The target was a Fis family transcriptional regulator from Lachnospiraceae.

Target sequence: MKGKHRVIVSTKRLKYDFEIRRNITIIQGDSATGKTTLVDMIREAVNNPSGASVDLVCDKKCFVLDGTLWKEQLAAVSDSIVFIDEGNEFIKTIEFSKFIQNTDNYYVIVTRESLPALPYSVEEIYGIKTSGKYGRLEQKFNEFYRI

Starting minibinder: QEIIIEELSKDEILKLIEKSMKKVLKKESKKTKKEIKKILKKIIKKASYKDLAYFLYLVKRLMENGVLEDPLQLVKFAKNNYVDYDD

Predicted structure:
């Protein structure tokens, strides 16, 4: 994996514009309540690229990893940004941690749970903040957080 | 535990990480051990104190469960999470 990768995903109503800097990014958000989530927007863009109401701009392929067959899905994915939405229990397992260490992907994981088997940076934990038509990632463990 | 972590230098944390992996490091070649140490030193230099504390906890947990099989791959992957990518 090389460098930093900008991701711009947008609809008529909402635009996310953020940068992936590390192998693992954690999003701890209240983003799902009554609104289309970031991962839902990525999924729509990826699954329906010609007819999607969601526009996605990125120099890496984006993939949404979901469900019990995660290992089979991930085995066919390389050099990509892999988004994992809340509710996927496999992210907590040692098996998942060992598997992804041998991959060349970036991982964006939406979760409120502890992930003690993953070697992520505590500085790459974000919340989502929406203002008007813009969604942004706001770092939770930066200048103003105490732990 | 909180007091211990807050009072340790980054170098002391590095030593604890190496100690925690000692059993699996014994199985590695001299070349691989040198590479692991080189990567760990780079991680120590660049990573925040909190990232190092978390990494130590992770290494200890993986060792206690007997599931750390490839320490070189772990530190390579961890470097990409604690140190900005080189051009």
């Amino acid at each position: 994996m090389k460098g930093k990768h900008r991701v711009i995903v947008s609809t008529k109503r909402l635009k996310y514009d953020f940068e992936i800097r590390r192998n693992i990014t954690i999003i701890q958000g209240d983003s799902a309540t009554g609104k289309t989530t970031l991962v839902d927007m990525i999924r729509e863009a990826v699954n329906n690229p010609s007819g999607a109401s969601v526009d996605l701009v990125c120099d890496k392929k984006c993939f949404v990893l979901d469900g019990t067959l995660w290992k089979e899905q991930l085995a066919a994915v390389s050099d990509s940004i892999v988004f994992i939405d809340e509710g996927n229990e496999f992210i907590k397992t040692i098996e998942f941690s060992k598997f992804i260490q041998n991959t060349d992907n970036y991982y964006v994981i939406v979760t409120r749970e502890s992930l003690p088997a993953l070697p992520y940076s505590v500085e790459e934990i974000y919340g989502i903040k929406t203002s008007g038509k813009y969604g942004r990632l706001e770092q939770k463990f930066n200048e103003f957080y105490r732990i | 535990q909180e007091i211990i972590i807050e009072e340790l230098s980054k170098d002391e944390i590095l030593k604890l990480i190496e100690k925690s992996m000692k059993k699996v490091l014994k199985k590695e070649s001299k070349k691989t051990k040198k590479e692991i140490k080189k990567i760990l030193k780079k991680i120590i230099k660049k990573a925040s104190y909190k990232d190092l504390a978390y990494f130590l906890y992770l290494v200890k947990r993986l060792m206690e469960n007997g599931v750390l099989e490839d320490p070189l791959q772990l530190v390579k992957f961890a470097k990409n999470n604690y140190v900005d990518y080189d051009d």

All structures and outcomes described here were computed, and none was measured in an experiment.

## Trial 1: Y54->F/Y82->L

Y54->F/Y82->L was predicted to impair binding. In the starting binder, Y54 on helix 3 hydrogen-bonded to the backbone of target L115 and L118, and Y82 on helix 4 to that of target Y120. Both rings also packed against this target loop.

Neither replacement had a hydroxyl, and the variant could not be placed confidently on the target. Lost hydrogen bonds were a plausible cause, though neither swap could be singled out. The starting design remained the current lead.

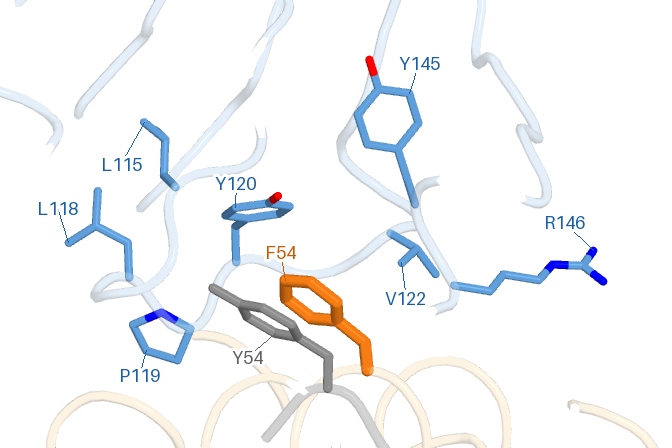
Y54->F beside target L115, L118, P119 and Y120, with the old side chain gray, the new one orange and target residues blue. Only one of the repeated predictions is pictured each time, with dashes for its possible hydrogen bonds; some don't hold up in repeat predictions, and the text doesn't count them.

## Trial 2: L58->N

With L58->N, predicted binding deteriorated relative to the current lead. On helix 3, binder L58 had rested against target A117, L118 and P119. The asparagine variant gave no reliable pose, suggesting that in this particular binder a polar amide could not make up for the leucine's packing.

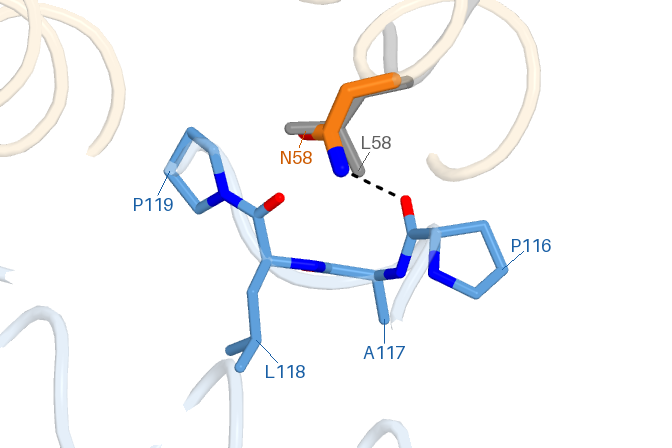
L58->N next to target P116, A117, L118 and P119.

## Trial 3: L58->Q/V67->I

L58->Q/V67->I appeared highly detrimental to modelled binding. Glutamine put a longer, polar side chain where leucine had met target A117 to P119, while isoleucine enlarged a binder loop residue that had touched target I94. No trustworthy complex emerged to show which swap did the damage.

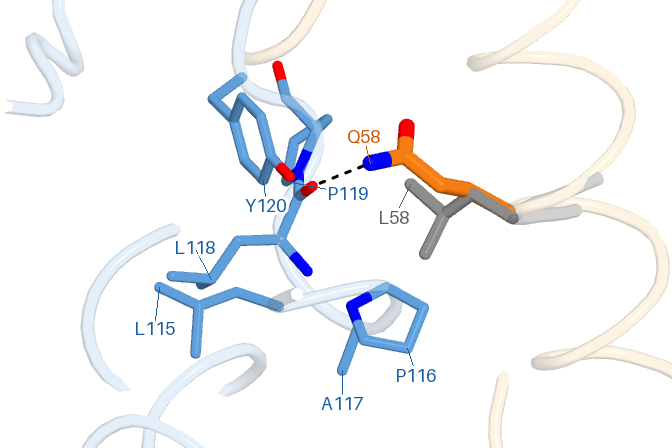
L58->Q alongside the target loop from L115 to Y120.

## Trial 4: R61->Y/Y85->E

R61->Y/Y85->E probably improved binding, according to the calculations. On helix 3, binder R61 had packed only against target P116, whereas tyrosine reached A117 too. An aromatic ring plausibly suited this nonpolar patch better than a flexible, charged chain.

In the binder's tail, Y85 had touched target M1, G3, R21, R22 and Y106 and hydrogen-bonded to N23; glutamate lay against target K2 instead. Elsewhere, binder E2 gained a salt bridge with target R146, and binder L56 met target I147. The credit could not be divided, and both swaps entered the current lead.

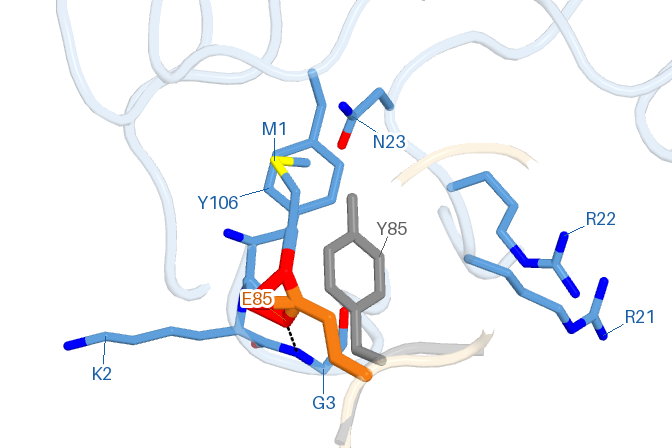
Y85->E among target M1, K2, G3, R21, R22, N23 and Y106.

## Trial 5: K60->I/V83->G

After K60->I/V83->G, computed binding fell far below that of the current lead, and the pose became uncertain. Binder K60 on helix 3 had only grazed target I147, as binder V83 in the tail had grazed target R22. Such light contacts did not explain so large a loss, although glycine may have loosened the tail.

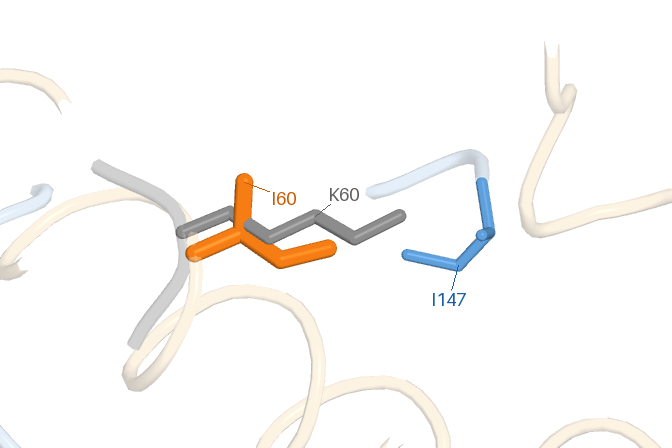
K60->I near target I147, with the variant superimposed on the earlier design's pose.

## Trial 6: K10->D/V67->D

K10->D/V67->D appeared beneficial to predicted binding. Binder position 10, on helix 1, had no lasting target contact before or after. At loop position 67, valine's packing on target I94 gave way to a glancing contact between aspartate and target K98, while binder L62 took up contact with I94. Binder E2 and L56 stopped packing against the target's C-terminal end.

Negative charge near the target lysine may have helped, but neither swap was tested alone. Both were carried forward.

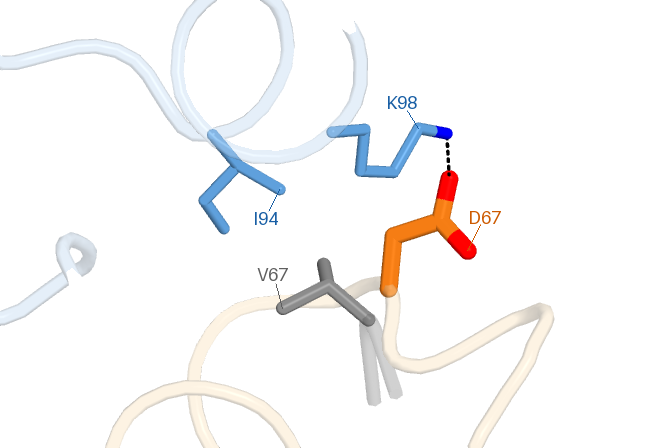
V67->D with target I94 and K98.

## Trial 7: Y49->E/D51->I

Y49->E/D51->I was expected to impair binding severely. Both positions lay on helix 3, where residue 49 made no steady target contact in either form. Binder D51, however, had hydrogen-bonded to target S121 and the backbone of V122, while isoleucine merely packed against target E123. Those bonds probably mattered more than any repulsion between D51 and E123, though the swap at 49 may have contributed.

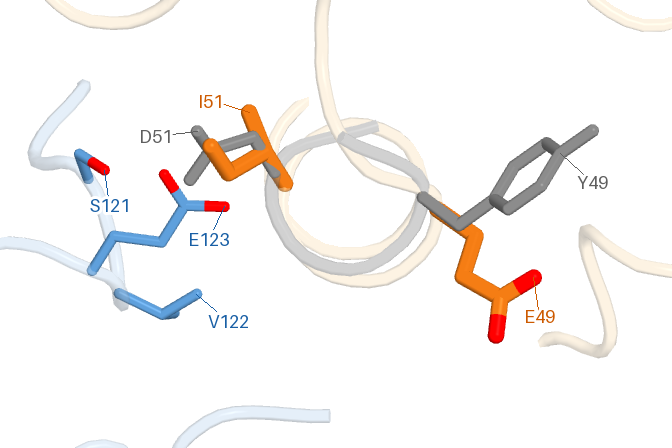
D51->I and Y49->E, shown with target S121, V122 and E123.

## Trial 8: Y57->F/F77->W

Relative to the current lead, Y57->F/F77->W weakened modelled binding. On helix 3, binder residue 57 left target P116 for R146. On helix 4, tryptophan kept the phenylalanine's contacts with target N23, I24, Q101 and P119 and added I100 and Y107. Binder D67 also replaced L62 against target I94. The bigger ring touched more of the target, but the pair may have disturbed the fit elsewhere.

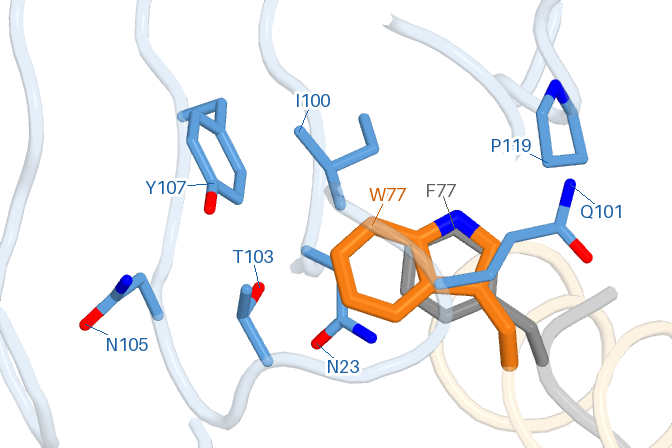
F77->W amid target N23, I100, Q101, Y107 and P119.

## Trial 9: L58->Y/Y82->F

L58->Y/Y82->F appeared detrimental to computed binding. Binder Y58 made new hydrogen bonds to target S97 and the backbone of A117, yet binder L62 and L74 lost their packing on target I94 and P119, respectively. Binder F82 still lay against target Y120 and S121 but could not bond to the backbone. Either bulk at 58 or the missing hydroxyl at 82 could have outweighed the gains.

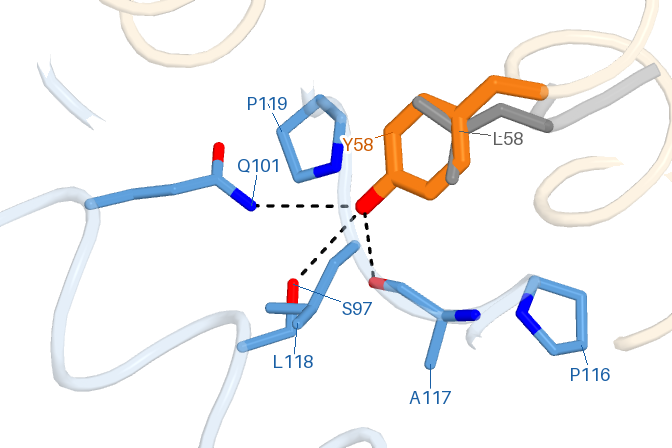
L58->Y near target S97 and P116 to P119.

## Trial 10: E2->R/D51->G

E2->R/D51->G was predicted to impair binding greatly, and no dependable pose was found. Binder E2, near the N-terminus, had no stable target contact in the current lead. Glycine at 51 removed the side chain that bonded to target S121 and V122. As in trial 7, this pointed to a need for the aspartate, again with a second swap clouding the inference.

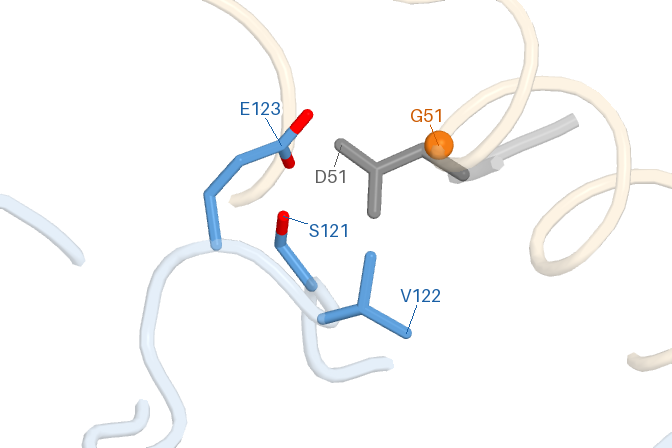
D51->G beside target S121, V122 and E123.

## Trial 11: E7->K

With E7->K, predicted binding stayed about level with the current lead. Neither side chain at this binder loop position engaged the target steadily, which probably explained the tolerance for charge reversal. Binder E2, I3 and L56 picked up packing around target R146 and I147 without evident benefit, and the swap was not kept.

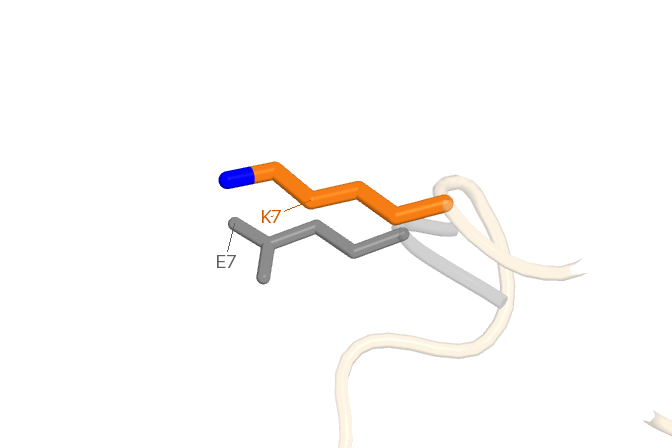
E7->K, with no target residue near enough to be drawn.

## Trial 12: E6->K/Y49->Q

E6->K/Y49->Q appeared inconsequential for modelled binding. Neither binder position, 6 in a loop or 49 on helix 3, held a target contact before or after, and the current lead stood. Since Y49 could be replaced here, the loss in trial 7 more likely came from D51->I, although glutamine did not test a negative charge at 49.

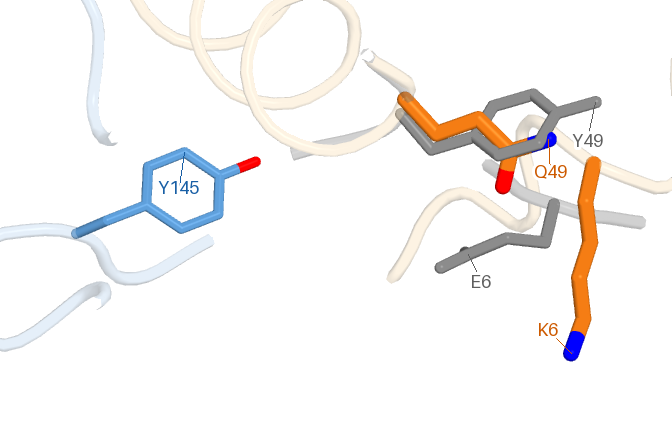
Y49->Q and E6->K, shown with target Y145.

## Trial 13: Y61->F/F77->T

Y61->F/F77->T probably impaired binding, as modelled. Binder F61 kept target P116 and A117, but the tyrosine's contact with target I94 disappeared, as did that of binder L62. Threonine at 77 still touched target Q101 and P119 but no longer reached N23 and I24. Thinner packing at either site could have been responsible, despite new contacts near the target's C-terminus.

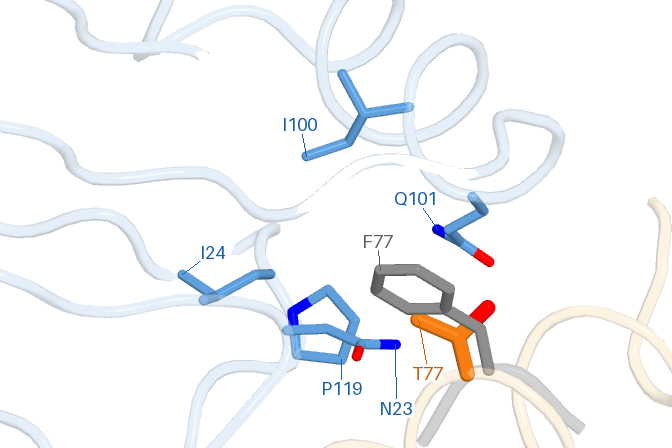
F77->T facing target N23, I24, I100, Q101 and P119.

## Trial 14: L58->N

Relative to the current lead, L58->N improved predicted binding. Leucine had packed against target A117, L118 and P119. Asparagine kept the P119 contact and hydrogen-bonded to the backbone of target P116 and A117. Binder F55 and A78 also closed onto P119, and binder L56 regained target I147.

The same swap had been unfavorable in trial 2. The intervening changes, perhaps including the nearby binder Y61, may have seated helix 3 where the amide could find backbone partners. A swap's value thus depended on the sequence around it. This variant became the current lead.

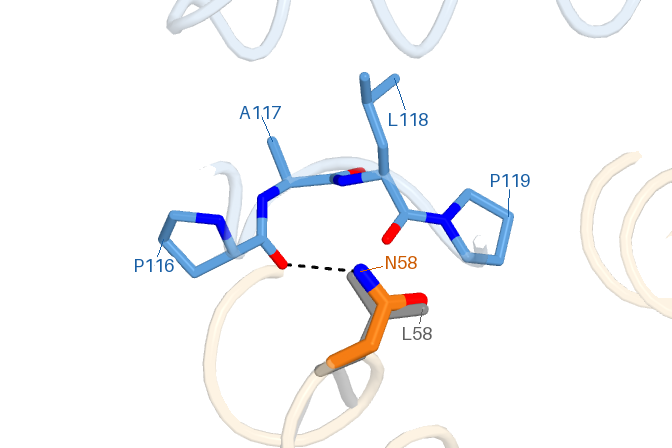
L58->N against target P116, A117, L118 and P119.

## Trial 15: Q1->E/Y61->Q

Q1->E/Y61->Q appeared very harmful to computed binding. The binder's first residue only brushed target I147 in either form. Binder Y61 had covered target I94, P116 and A117, whereas glutamine retained just P116. Binder N58 also lost its bond to target A117, and binder L62 and L74 came away from target I94 and Q101, respectively. The ring therefore seemed to support its neighbors' contacts as well as its own.

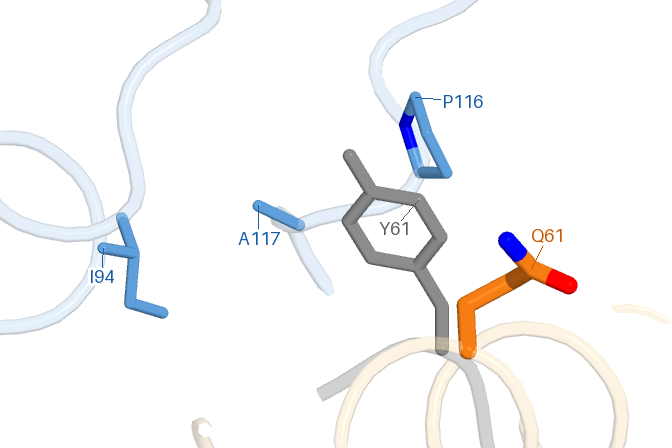
Y61->Q with target I94, P116 and A117.

## Trial 16: A53->D/Y61->R

A53->D/Y61->R was expected to weaken binding sharply. On helix 3, binder A53 had lightly touched target F144, Y145 and I147. Aspartate formed a salt bridge with target R146, but binder E2 lost its own bridge to that residue. Arginine at 61 scarcely reached target P116, and binder L56 and Y57 lost packing too. One salt bridge had simply replaced another, which probably left nothing to offset the missing ring.

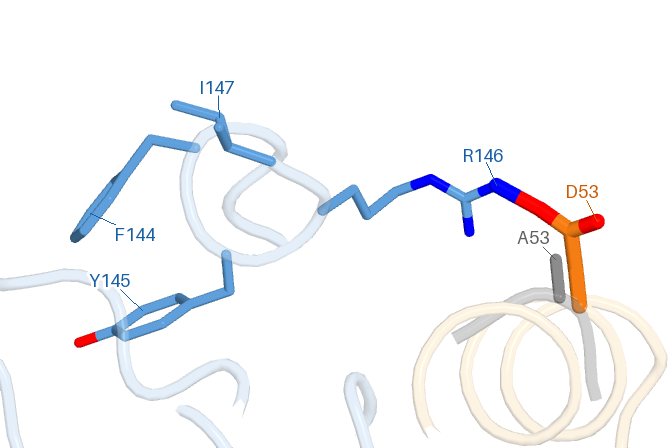
A53->D near target F144, Y145, R146 and I147.

## Trial 17: Y54->I/E85->D

After Y54->I/E85->D, modelled binding remained essentially unchanged. Isoleucine kept contact with target Y120 and V122 but gave up P119, Y145 and the backbone bonds to L115 and L118. In the binder's tail, glutamate had only skimmed target K2, whereas aspartate packed against it and bonded to the backbone of target G3. Gains and losses may have cancelled, or the tyrosine may have been dispensable in this setting. Neither swap was kept.

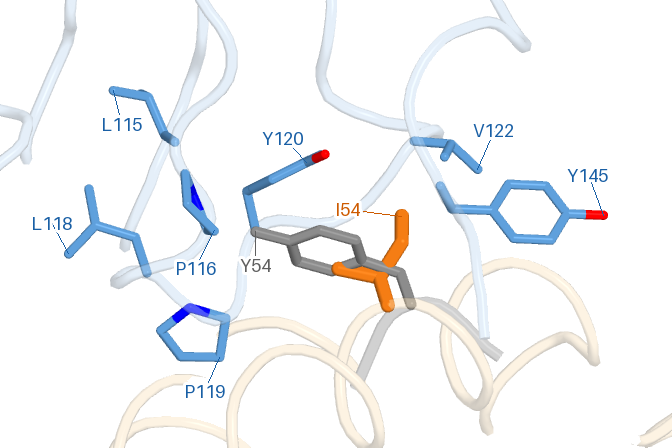
Y54->I beside target L115, L118, P119, Y120, V122 and Y145.

## What the predictions favored

The best design came from trial 14 and carried K10->D/L58->N/R61->Y/V67->D/Y85->E. It was predicted to bind far better than the start, with a confidently modelled interface.

Final sequence: QEIIIEELSDDEILKLIEKSMKKVLKKESKKTKKEIKKILKKIIKKASYKDLAYFLYNVKYLMENGDLEDPLQLVKFAKNNYVDEDD

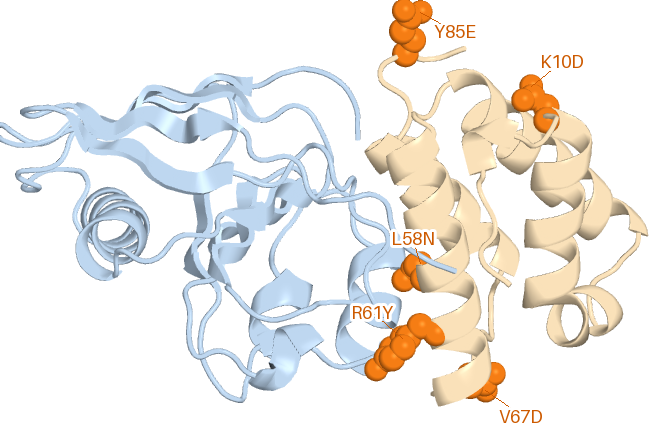
The final complex, with the target pale blue, the binder pale orange and side chains that differ from the start as orange spheres.

The predictions favored a binder whose helices 3 and 4 gripped the target loop from L115 to E123, packing around its prolines and hydrogen-bonding to its backbone. At binder position 51, this meant aspartate for target S121 and V122. At 61, it meant tyrosine across target I94, P116 and A117. At 77, phenylalanine spanned target N23, I24, Q101 and P119, and at 82, tyrosine offered a hydroxyl to the target backbone. These preferences came from paired swaps and so remained inferences. Asparagine at binder position 58 was favored as a single swap, but only after other changes were in place.

Binder Y54 also bonded to the loop, though isoleucine was tolerated there alongside D85. Binder N81, never varied, added further backbone bonds. Around the edge, the binder's acidic E2, E69 and D84 paired with target R146, K98 and R22, respectively, while binder positions 6 and 7 accepted either charge.

The predictions argued against nonpolar side chains or glycine at binder position 51, flexible polar side chains at 61, larger residues at 58, a much smaller or larger residue at 77, and removal of the hydroxyl at 82. They also disfavored K60->I/V83->G, even though both residues had made only light contact with the target.